Our starting design is an antibody Fv resting against the helices of an EexN family lipoprotein from Gammaproteobacteria. Every structure here is predicted, and every verdict on binding is calculated from those structures rather than measured.

Target: MKKLLLTLPFAALLTACGPASVEDLMEDPEKLGKILEDCSMKMAQGKDTNTEECQNAYEAQKRMAGNMMEGMMKQMGL

Starting design: VH: QITLKESGPTLVKPTQTLTLTCTFSGFSLDTGGMYMSWIRQPPGKALEWLASIRHSGSKLYNPSLKSRLTVTKDTSKNQVVLTMTNMDPVDTATYYCARAFLFLILYWGQGTLVTVSS VL: DIQMTQSPSSLSTSVGDRVTITCRASQDIDTNLAWYQQKPGKAPKLLIYDASKLLSGVASRFSGSGSGTDFTFTISSLQPEDVATYFCQQNMFVLITFGQGTKLEIK

Computed backbone of the complex, before any changes:
């Protein structure tokens, strides 16, 4: 219902303050790629990547790679 | 059927600029999370990643070579182009085009040997 | 950058022998490791992803294991067609890096 979408503080908190969920990143591979690039830069600098943002991105990456490989194997199995 | 094929000169003189083209088919660059990558392998030596480009146009370069590399794409021609300046005999290698999902390389081209010699 | 240290650099053994190749990452990469086979004069071919998952069509004698920094690639019973160079690759970080390769030969 649109009335739940009018709870602006909750929606603003999800979009402005918190990291994207694993599921959100899986639906937005370009955003996922950018976050993984940023996390790679942090790791190269010796910074902590055990953050929710990076861990969600690593999990999304793993699931999406699995989905990609599953799709490839179905196509090969025609 | 997915195919990738590298084309360009096989002999380059020192100081010249190398331009290699990867022509691909069987997939679109529009797939989110896909990168096209250039990797080289000097004879008898390890693979070395050079550059990657996403369908959005975002580009990544090996930091040790970044000043010499440019990667571009032409989506209408299904091509990705690598330019490497100031070639030296140590750059003699087989150059591969590859397709990766995020950072996992799924498919490799056949490779093209580029010899840098006077 | 993430260094991948692979050993041994070469190995000569007999048909039917068990082959073990190791790969060590300089930083924790969880299970984000792939193994490739490169036959002489050919491009590399992906065999294993996510440290241990075989692609469809890859022979069951190939396996992979490990997580974190230490990884193992195994051929349970070497066959003549397995003569190749084998590489590991980390795929967690954008600065793609490879092990130096292990050249496998049959004596």
């Amino acid at each position: 219902m649109k009335k739940l979408l009018l709870t602006l503080p909750f929606a603003a908190l999800l979009t402005a303050c918190g990291p994207a969920s694993v599921e959100d990143l899986m639906e937005d591979p370009e955003k996922l790629g950018k976050i993984l690039e940023d996390c790679s830069m942090k790791m190269a600098q010796g910074k902590d990547t055990n953050t929710e943002e990076c861990q969600n991105a690593y999990e999304a990456q793993k699931r999406m790679a699995g989905n990609m490989m599953e799709g490839m194997m179905k196509q090969m199995g025609l | 059927q997915i195919t990738l094929k590298e084309s360009g000169p096989t002999l380059v003189k020192p100081t010249q600029t190398l331009t290699l083209t990867c022509t691909f088919s069987g997939f679109s660059l529009d797939t989110g999370g896909m990168y096209m990558s250039w990797i080289r392998q000097p004879p008898g030596k390890a693979l070395e990643w050079l550059a990657s480009i996403r369908h959005s146009g975002s580009k990544l370069y090996n930091p040790s070579l970044k000043s010499r590399l440019t990667v571009t794409k032409d989506t209408s021609k299904n091509q990705v182009v690598l330019t490497m300046t100031n070639m030296d005999p140590v750059d003699t290698a087989t150059y591969y085009c590859a397709r990766a999902f995020l950072f996992l390389i799924l498919y490799w081209g056949q490779g093209t040997l580029v010899t840098v010699s006077s | 950058d993430i260094q991948m240290t692979q050993s041994p650099s070469s190995l000569s053994t007999s048909v039917g022998d068990r082959v073990t190749i190791t790969c060590r990452a300089s930083q924790d990469i969880d299970t984000n490791l792939a193994w490739y086979q490169q036959k002489p004069g050919k491009a590399p071919k992906l065999l294993i992803y996510d440290a241990s998952k075989l692609l469809s069509g890859v022979a069951s004698r190939f396996s992979g294991s490990g997580s974190g920094t230490d990884f193992t690639f195994t051929i349970s019973s070497l066959q003549p067609e397995d003569v190749a160079t084998y590489f590991c690759q980390q795929n967690m970080f954008v600065l793609i890096t490879f092990g130096q390769g292990t050249k496998l030969e049959i004596k």

Numbering runs sequentially along each chain. Antibody residues are marked heavy or light; unmarked residues belong to the target.

At one edge, heavy Arg54 forms salt bridges with Glu30 and Glu37. CDR-H3 lies against Leu36, Gln61 and a nonpolar stretch comprising Met64, Ala65, Met68 and Met72. The light chain covers Ser40, Met43, Tyr58, Lys62 and Met69. Each step is compared with the best design so far, which we call the reference.

Q: Light L55Y: keep or toss, binding-wise?

A: Either; predicted binding is unaffected, so the reference stays. In CDR-L2, light Leu55 touches Met69. Tyrosine also reaches Met72, and light Ser56 picks up Met76, but the wider coverage brings no evident benefit.

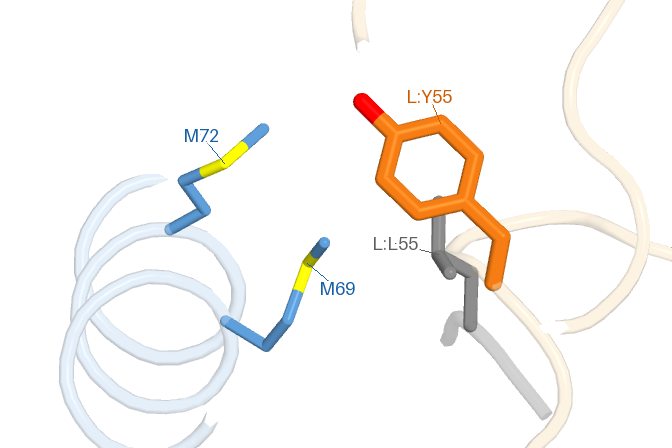
Light L55Y beside Met69 and Met72, with the old side chain gray, the new one orange and target residues blue. Throughout, dashed lines are the polar contacts of just the one model drawn; the text goes by what most predictions agree on, which may be fewer bonds.

Q: What's the likely effect of heavy R54H + light Y49F?

A: Likely a loss in predicted binding. Histidine in CDR-H2 only grazes Glu30, giving up both salt bridges and a hydrogen bond to the Glu30 backbone. Light Phe49, in the framework, retains Met69. The visible damage is on the heavy chain, though neither mutation is tested alone.

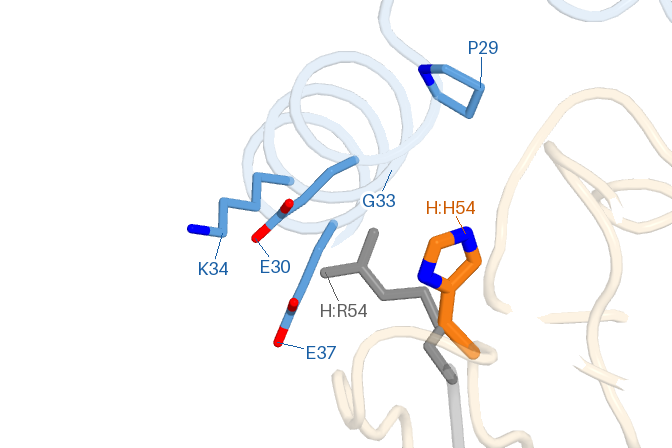
Heavy R54H with target Glu30, Lys34 and Glu37.

Q: Is the heavy R54L + light M92I variant going to bind the target worse?

A: Yes, it is predicted to bind worse. Leucine cannot pair with the glutamates and finds no lasting contact, while light Ile92 in CDR-L3 rests on Tyr58 as methionine does. We leave both behind.

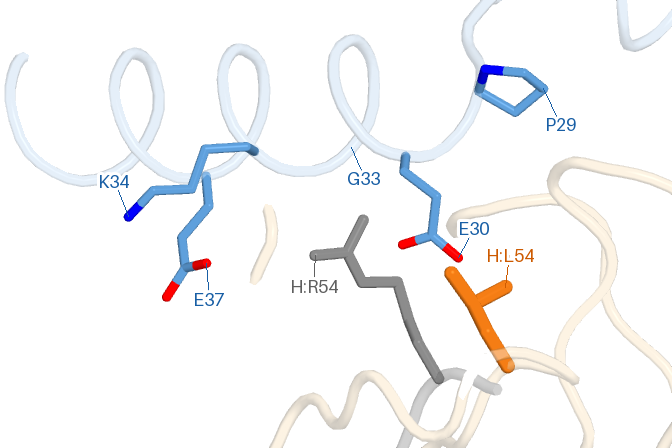
Heavy R54L with target Pro29, Glu30 and Glu37.

Q: How would heavy F101I + light M92L change the interaction with the target?

A: We expect no real change, and the reference holds. In CDR-H3, heavy Ile101 keeps Ala65 and Met68 and trades Met64 for Met72. Light Leu92 stays on Tyr58, and light Ile2 meets Met43. These patches seem to tolerate some exchange of hydrophobic shapes.

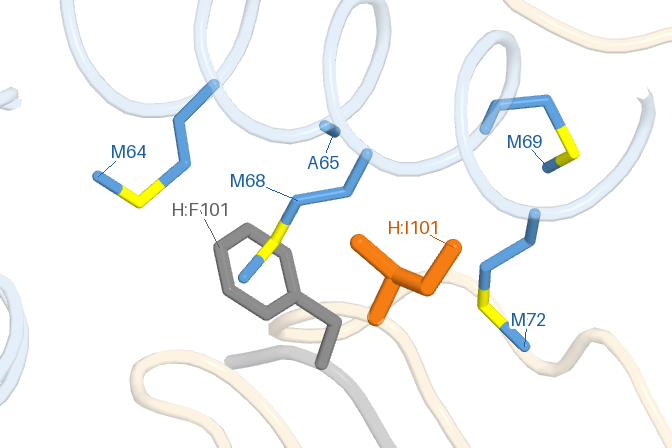
Heavy F101I among target Met64, Ala65, Met68 and Met72.

Q: Is heavy R54E worth synthesizing if our goal is tighter binding?

A: Probably not; computed binding looks unchanged, so arginine stays. Glutamate loses the salt bridges and merely brushes Pro29 and Glu30. Elsewhere, heavy Leu104 gains Met69, light Ile2 gains Met43, and the backbone hydrogen bond to Gln61 passes from light Asn91 to light Met92. These shifts may compensate, but lost salt bridges alone cannot explain the earlier setbacks.

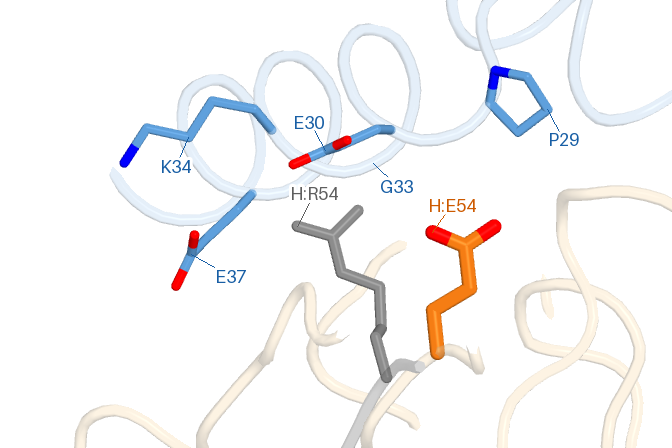
Heavy R54E with target Pro29, Glu30 and Glu37.

Q: What happens to affinity when heavy S58Y + heavy L102K is introduced?

A: Predicted affinity falls sharply, and the antibody can no longer be placed reliably. In the reference, heavy Ser58 in CDR-H2 hardly reaches Glu37, while heavy Leu102 in CDR-H3 nestles against Leu36 and Gln61. Burying a lysine's charge there is plausibly costly, though the bulky tyrosine could contribute.

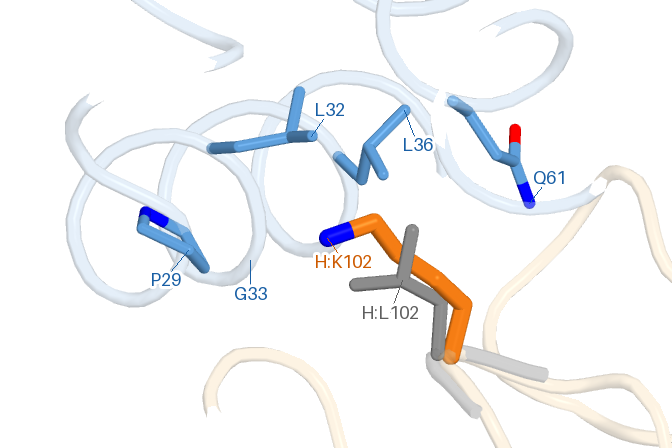
Heavy L102K, laid onto the earlier design's pose, with target Leu32, Leu36 and Gln61.

Q: Heavy G33L: keep or toss?

A: Keep; modelled binding improves, making this the reference. Heavy Gly33 in CDR-H1 has no side chain and only skims Pro29 and Glu30. Leucine reaches Pro29 and Met64, probably filling vacant nonpolar space. Heavy Leu104 also gains Met69, and the backbone bond to Gln61 moves from light Asn91 to light Met92.

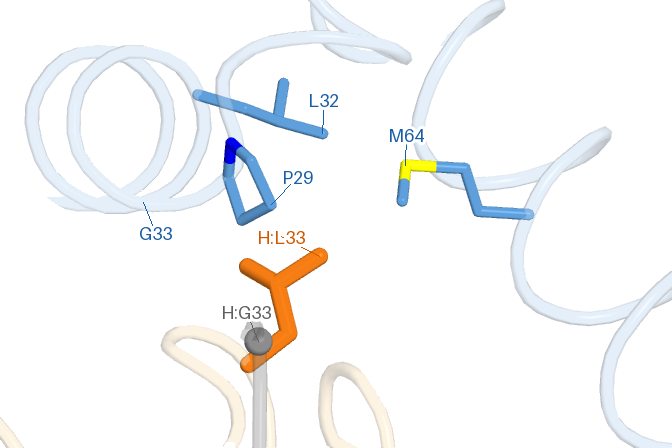
Heavy G33L with target Pro29, Leu32 and Met64.

Q: What's the likely effect of heavy F101V + light F93W?

A: A predicted loss in binding. Heavy Val101 gives up Met64 while adding Met69 and Met72. In CDR-L3, light Trp93 keeps Met43 and Tyr58 and adds Ser40 and Thr49, as light Gln27 loses Met43. Contacts spread overall, so they offer no clear explanation.

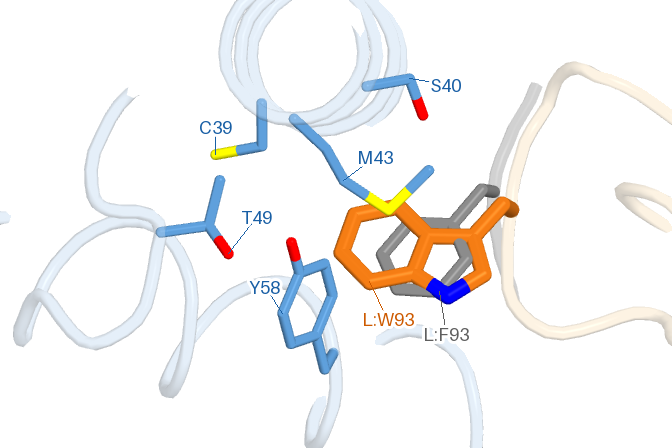
Light F93W with target Ser40, Met43, Thr49 and Tyr58.

Q: Is heavy F101Y + light Y49V going to bind worse?

A: Yes, worse by prediction. Heavy Tyr101 holds Met64 and Met68 but loses Ala65; the shorter light Val49 holds Met69 but loses Met73. Heavy Leu104 and heavy Leu106 leave Met69, and light Thr31 loses its hydrogen bond to Lys62. Thinner coverage of the methionines may be the cost.

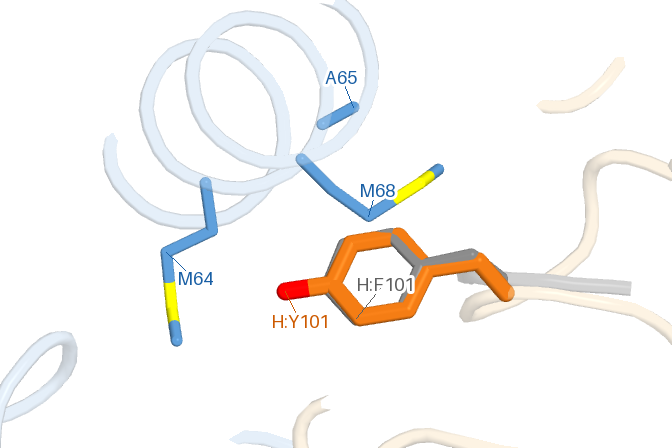
Heavy F101Y beside target Met64, Ala65 and Met68.

Q: How would heavy L104I + light M92K change the interaction?

A: It isn't expected to change it, and neither mutation is kept. In CDR-H3, heavy Ile104 leaves Met69 and just grazes Ala65. Light Lys92 still lies on Tyr58, perhaps using its hydrocarbon stem, while light Asn91 takes over the backbone bond to Gln61.

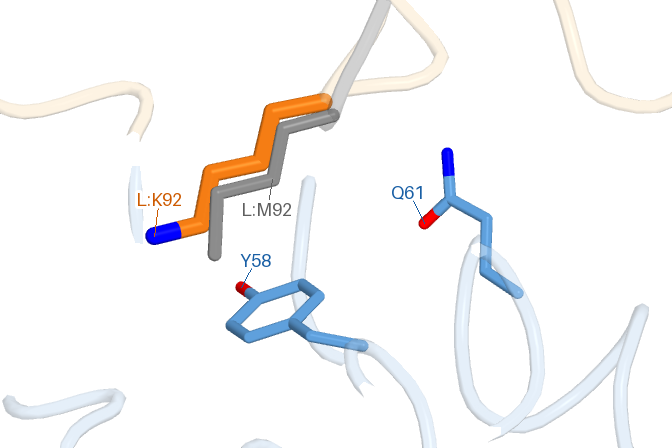
Light M92K beside target Tyr58 and Gln61.

Q: Is heavy R54Y + light L95I worth making for tighter binding?

A: No, it is predicted to bind worse. Tyrosine exchanges the reference's salt bridge to Glu30 for a faint touch on Pro29. In CDR-L3, light Ile95 loses leucine's marginal contact with Ala44. Neither offers much in return, and their effects cannot be separated.

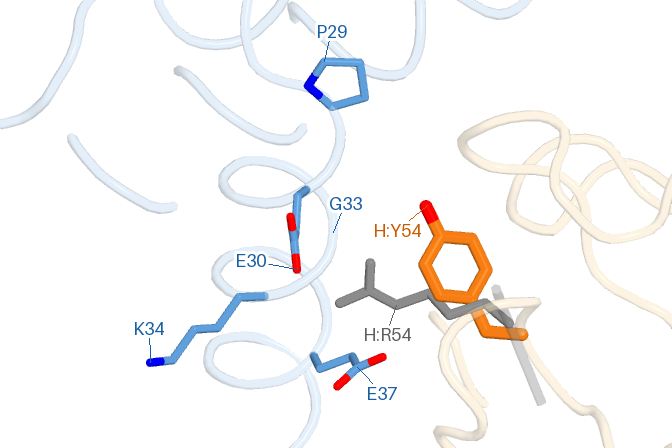
Heavy R54Y with target Pro29, Glu30 and Glu37.

Q: What happens to affinity with heavy Y35R + light N91L?

A: Computed affinity falls. Arginine in CDR-H1 could in principle pair with Glu37, yet it scarcely reaches it, like the tyrosine in this reference. Light Leu91 in CDR-L3 takes the backbone bond to Gln61 from light Met92. These small shifts leave the loss unexplained.

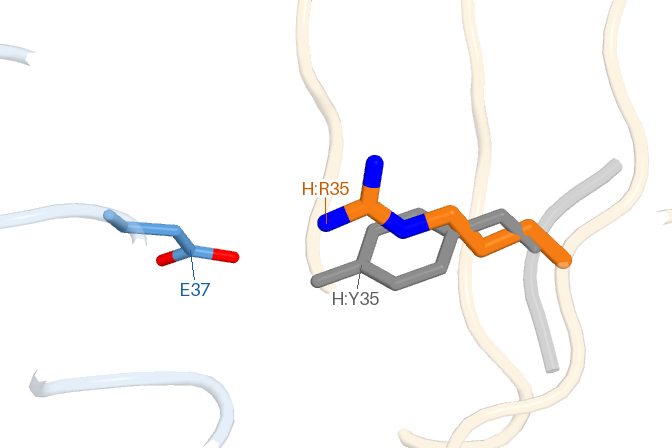
Heavy Y35R beside target Glu37.

Q: Heavy L60Y + light V94L: keep or toss?

A: Keep; predicted binding improves, and both enter the reference. In CDR-H2, heavy Tyr60 preserves leucine's contact with Glu37 and adds a hydrogen bond, a natural match of hydroxyl and carboxylate. Light Leu94 in CDR-L3 loses valine's packing against Glu37 and Ser40 but retains the backbone bond to Ser40. Light Asn91 regains its bond to Gln61, while heavy Leu33 slips off Met64. The tyrosine's bond is a plausible cause, but the result belongs to the pair.

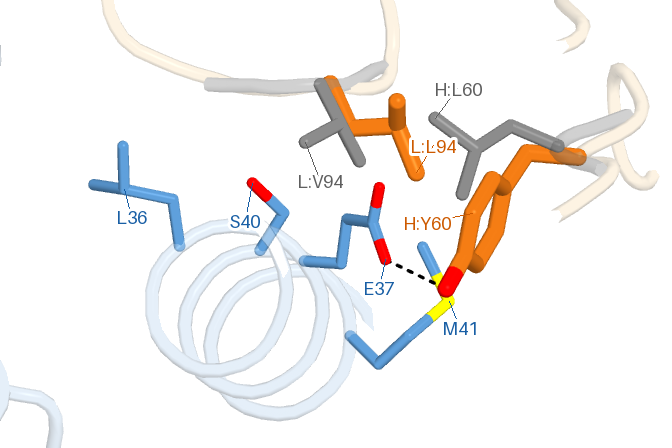
Heavy L60Y + light V94L with target Glu37, Ser40 and Met41.

Q: What's the likely effect of heavy S56N + light N91Y?

A: Likely no real change in modelled binding, so the reference stands. Heavy Asn56 in CDR-H2 remains at the fringe of Glu30. Light Tyr91 loses the backbone bond to Gln61, perhaps offset by heavy Leu33 regaining Met64 and light Asp30 settling against Lys62.

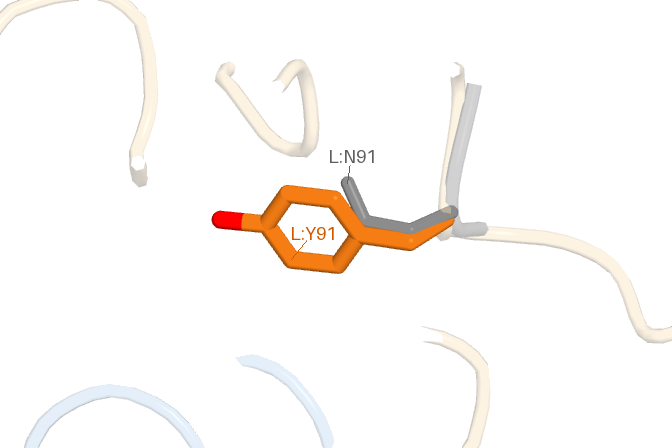
Light N91Y, with no target residue near enough to draw.

Q: Will heavy R54H + heavy L106Y bind the target worse?

A: Yes, that is the prediction. Heavy Tyr106 in CDR-H3 extends leucine's coverage of Met68 and Met69 to Met72. However, histidine loses both salt bridges, and light Asn91 loses its bond to Gln61. The polar losses may outweigh the added packing.

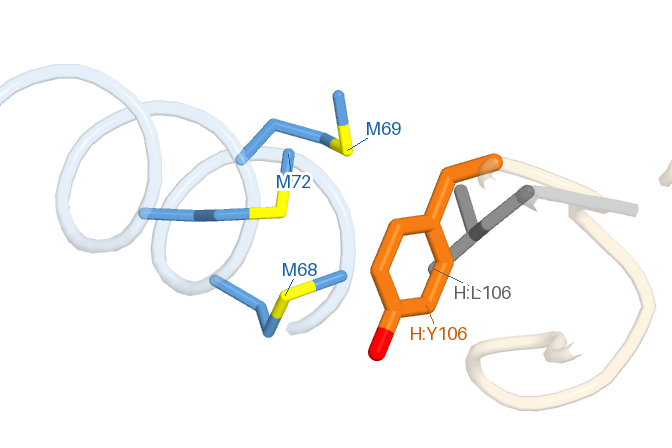
Heavy L106Y beside target Met68, Met69 and Met72.

Q: How would light N32F + light N91Y change the interaction?

A: It is predicted to strengthen it, and both join the reference. In CDR-L1, light Asn32 hardly meets Gln61, whereas phenylalanine lies against Tyr58, Gln61 and Lys62, whose ring and hydrocarbon stems suit an aromatic partner. Light Tyr91 keeps its backbone bond to Gln61, while light Met92 loses its own. Since light N91Y brings no gain in its other pairing, phenylalanine seems the likelier contributor, though the two may cooperate.

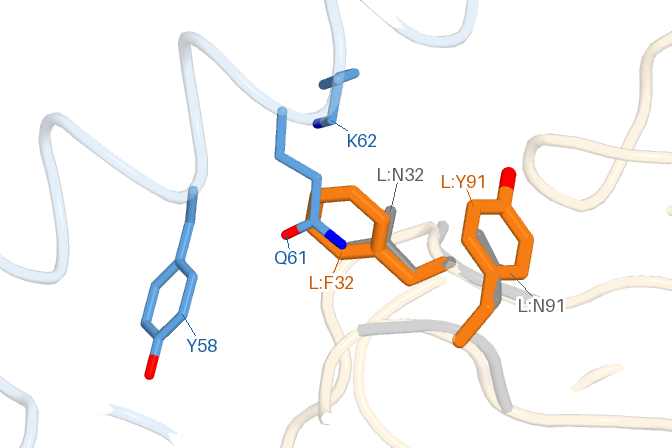
Light N32F + light N91Y with target Tyr58, Gln61 and Lys62.

Q: Is heavy L33I + heavy R54Q worth synthesizing for tighter binding?

A: No, we expect weaker binding. Heavy Ile33 keeps Pro29 but misses Met64, and neutral glutamine holds neither Glu30 nor Glu37. Heavy Leu104 and heavy Leu106 also lose Met69, and light Tyr49 loses Met73, suggesting that the interface loosens well beyond the mutated loops.

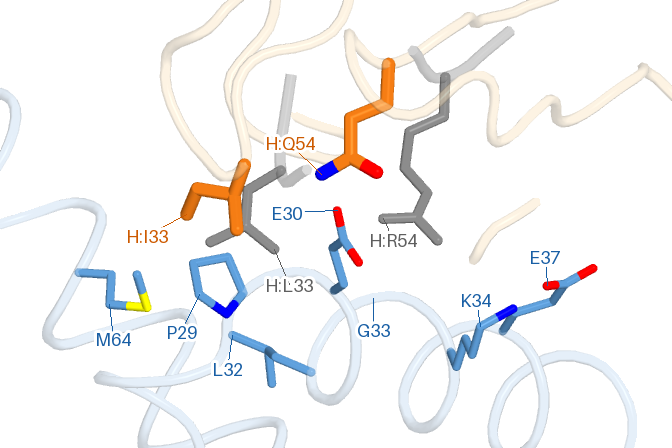
Heavy L33I + heavy R54Q with target Pro29, Glu30, Glu37 and Met64.

The best design overall carries heavy G33L + heavy L60Y + light N32F + light N91Y + light V94L. It is predicted to bind far better than the start, with a confidently modelled interface.

Final design: VH: QITLKESGPTLVKPTQTLTLTCTFSGFSLDTGLMYMSWIRQPPGKALEWLASIRHSGSKYYNPSLKSRLTVTKDTSKNQVVLTMTNMDPVDTATYYCARAFLFLILYWGQGTLVTVSS VL: DIQMTQSPSSLSTSVGDRVTITCRASQDIDTFLAWYQQKPGKAPKLLIYDASKLLSGVASRFSGSGSGTDFTFTISSLQPEDVATYFCQQYMFLLITFGQGTKLEIK

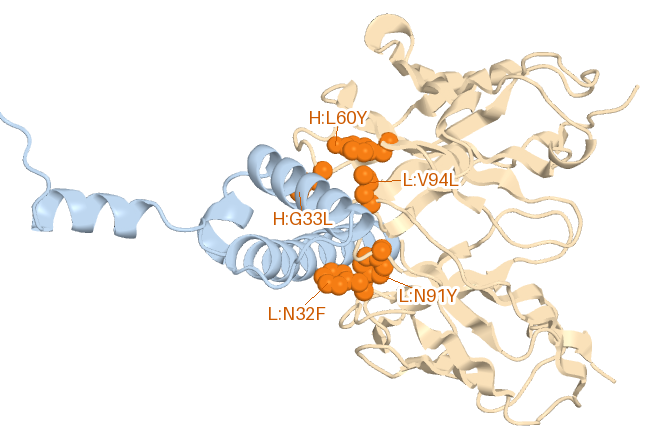
The whole final complex, with the target pale blue, the binder pale orange and side chains that differ from the start as orange spheres.

So what does this target want? The predictions favor hydrophobic side chains where small ones fall short: heavy Leu33 against Pro29 and Met64, and light Phe32, accompanied by light Tyr91, against Tyr58, Gln61 and Lys62. They favor hydrogen-bond donors around Glu37, namely heavy Tyr35, heavy Arg54 and heavy Tyr60, the last introduced together with light Leu94. Heavy Phe101, the CDR-H3 leucines and light Tyr49 supply nonpolar cover along the methionine-rich face, while the CDR-L3 backbone bonds to Ser40 and Gln61.

Although the evidence comes from paired mutations, the predictions caution against putting a charge in place of heavy Leu102, shrinking light Tyr49, or changing heavy Phe101 to valine or tyrosine. They also lean toward keeping heavy Arg54: every pair that replaces it fares worse, even though glutamate alone is tolerated. Simply reaching more target surface, as the tyrosines extending to Met72 do, is not enough for a predicted gain.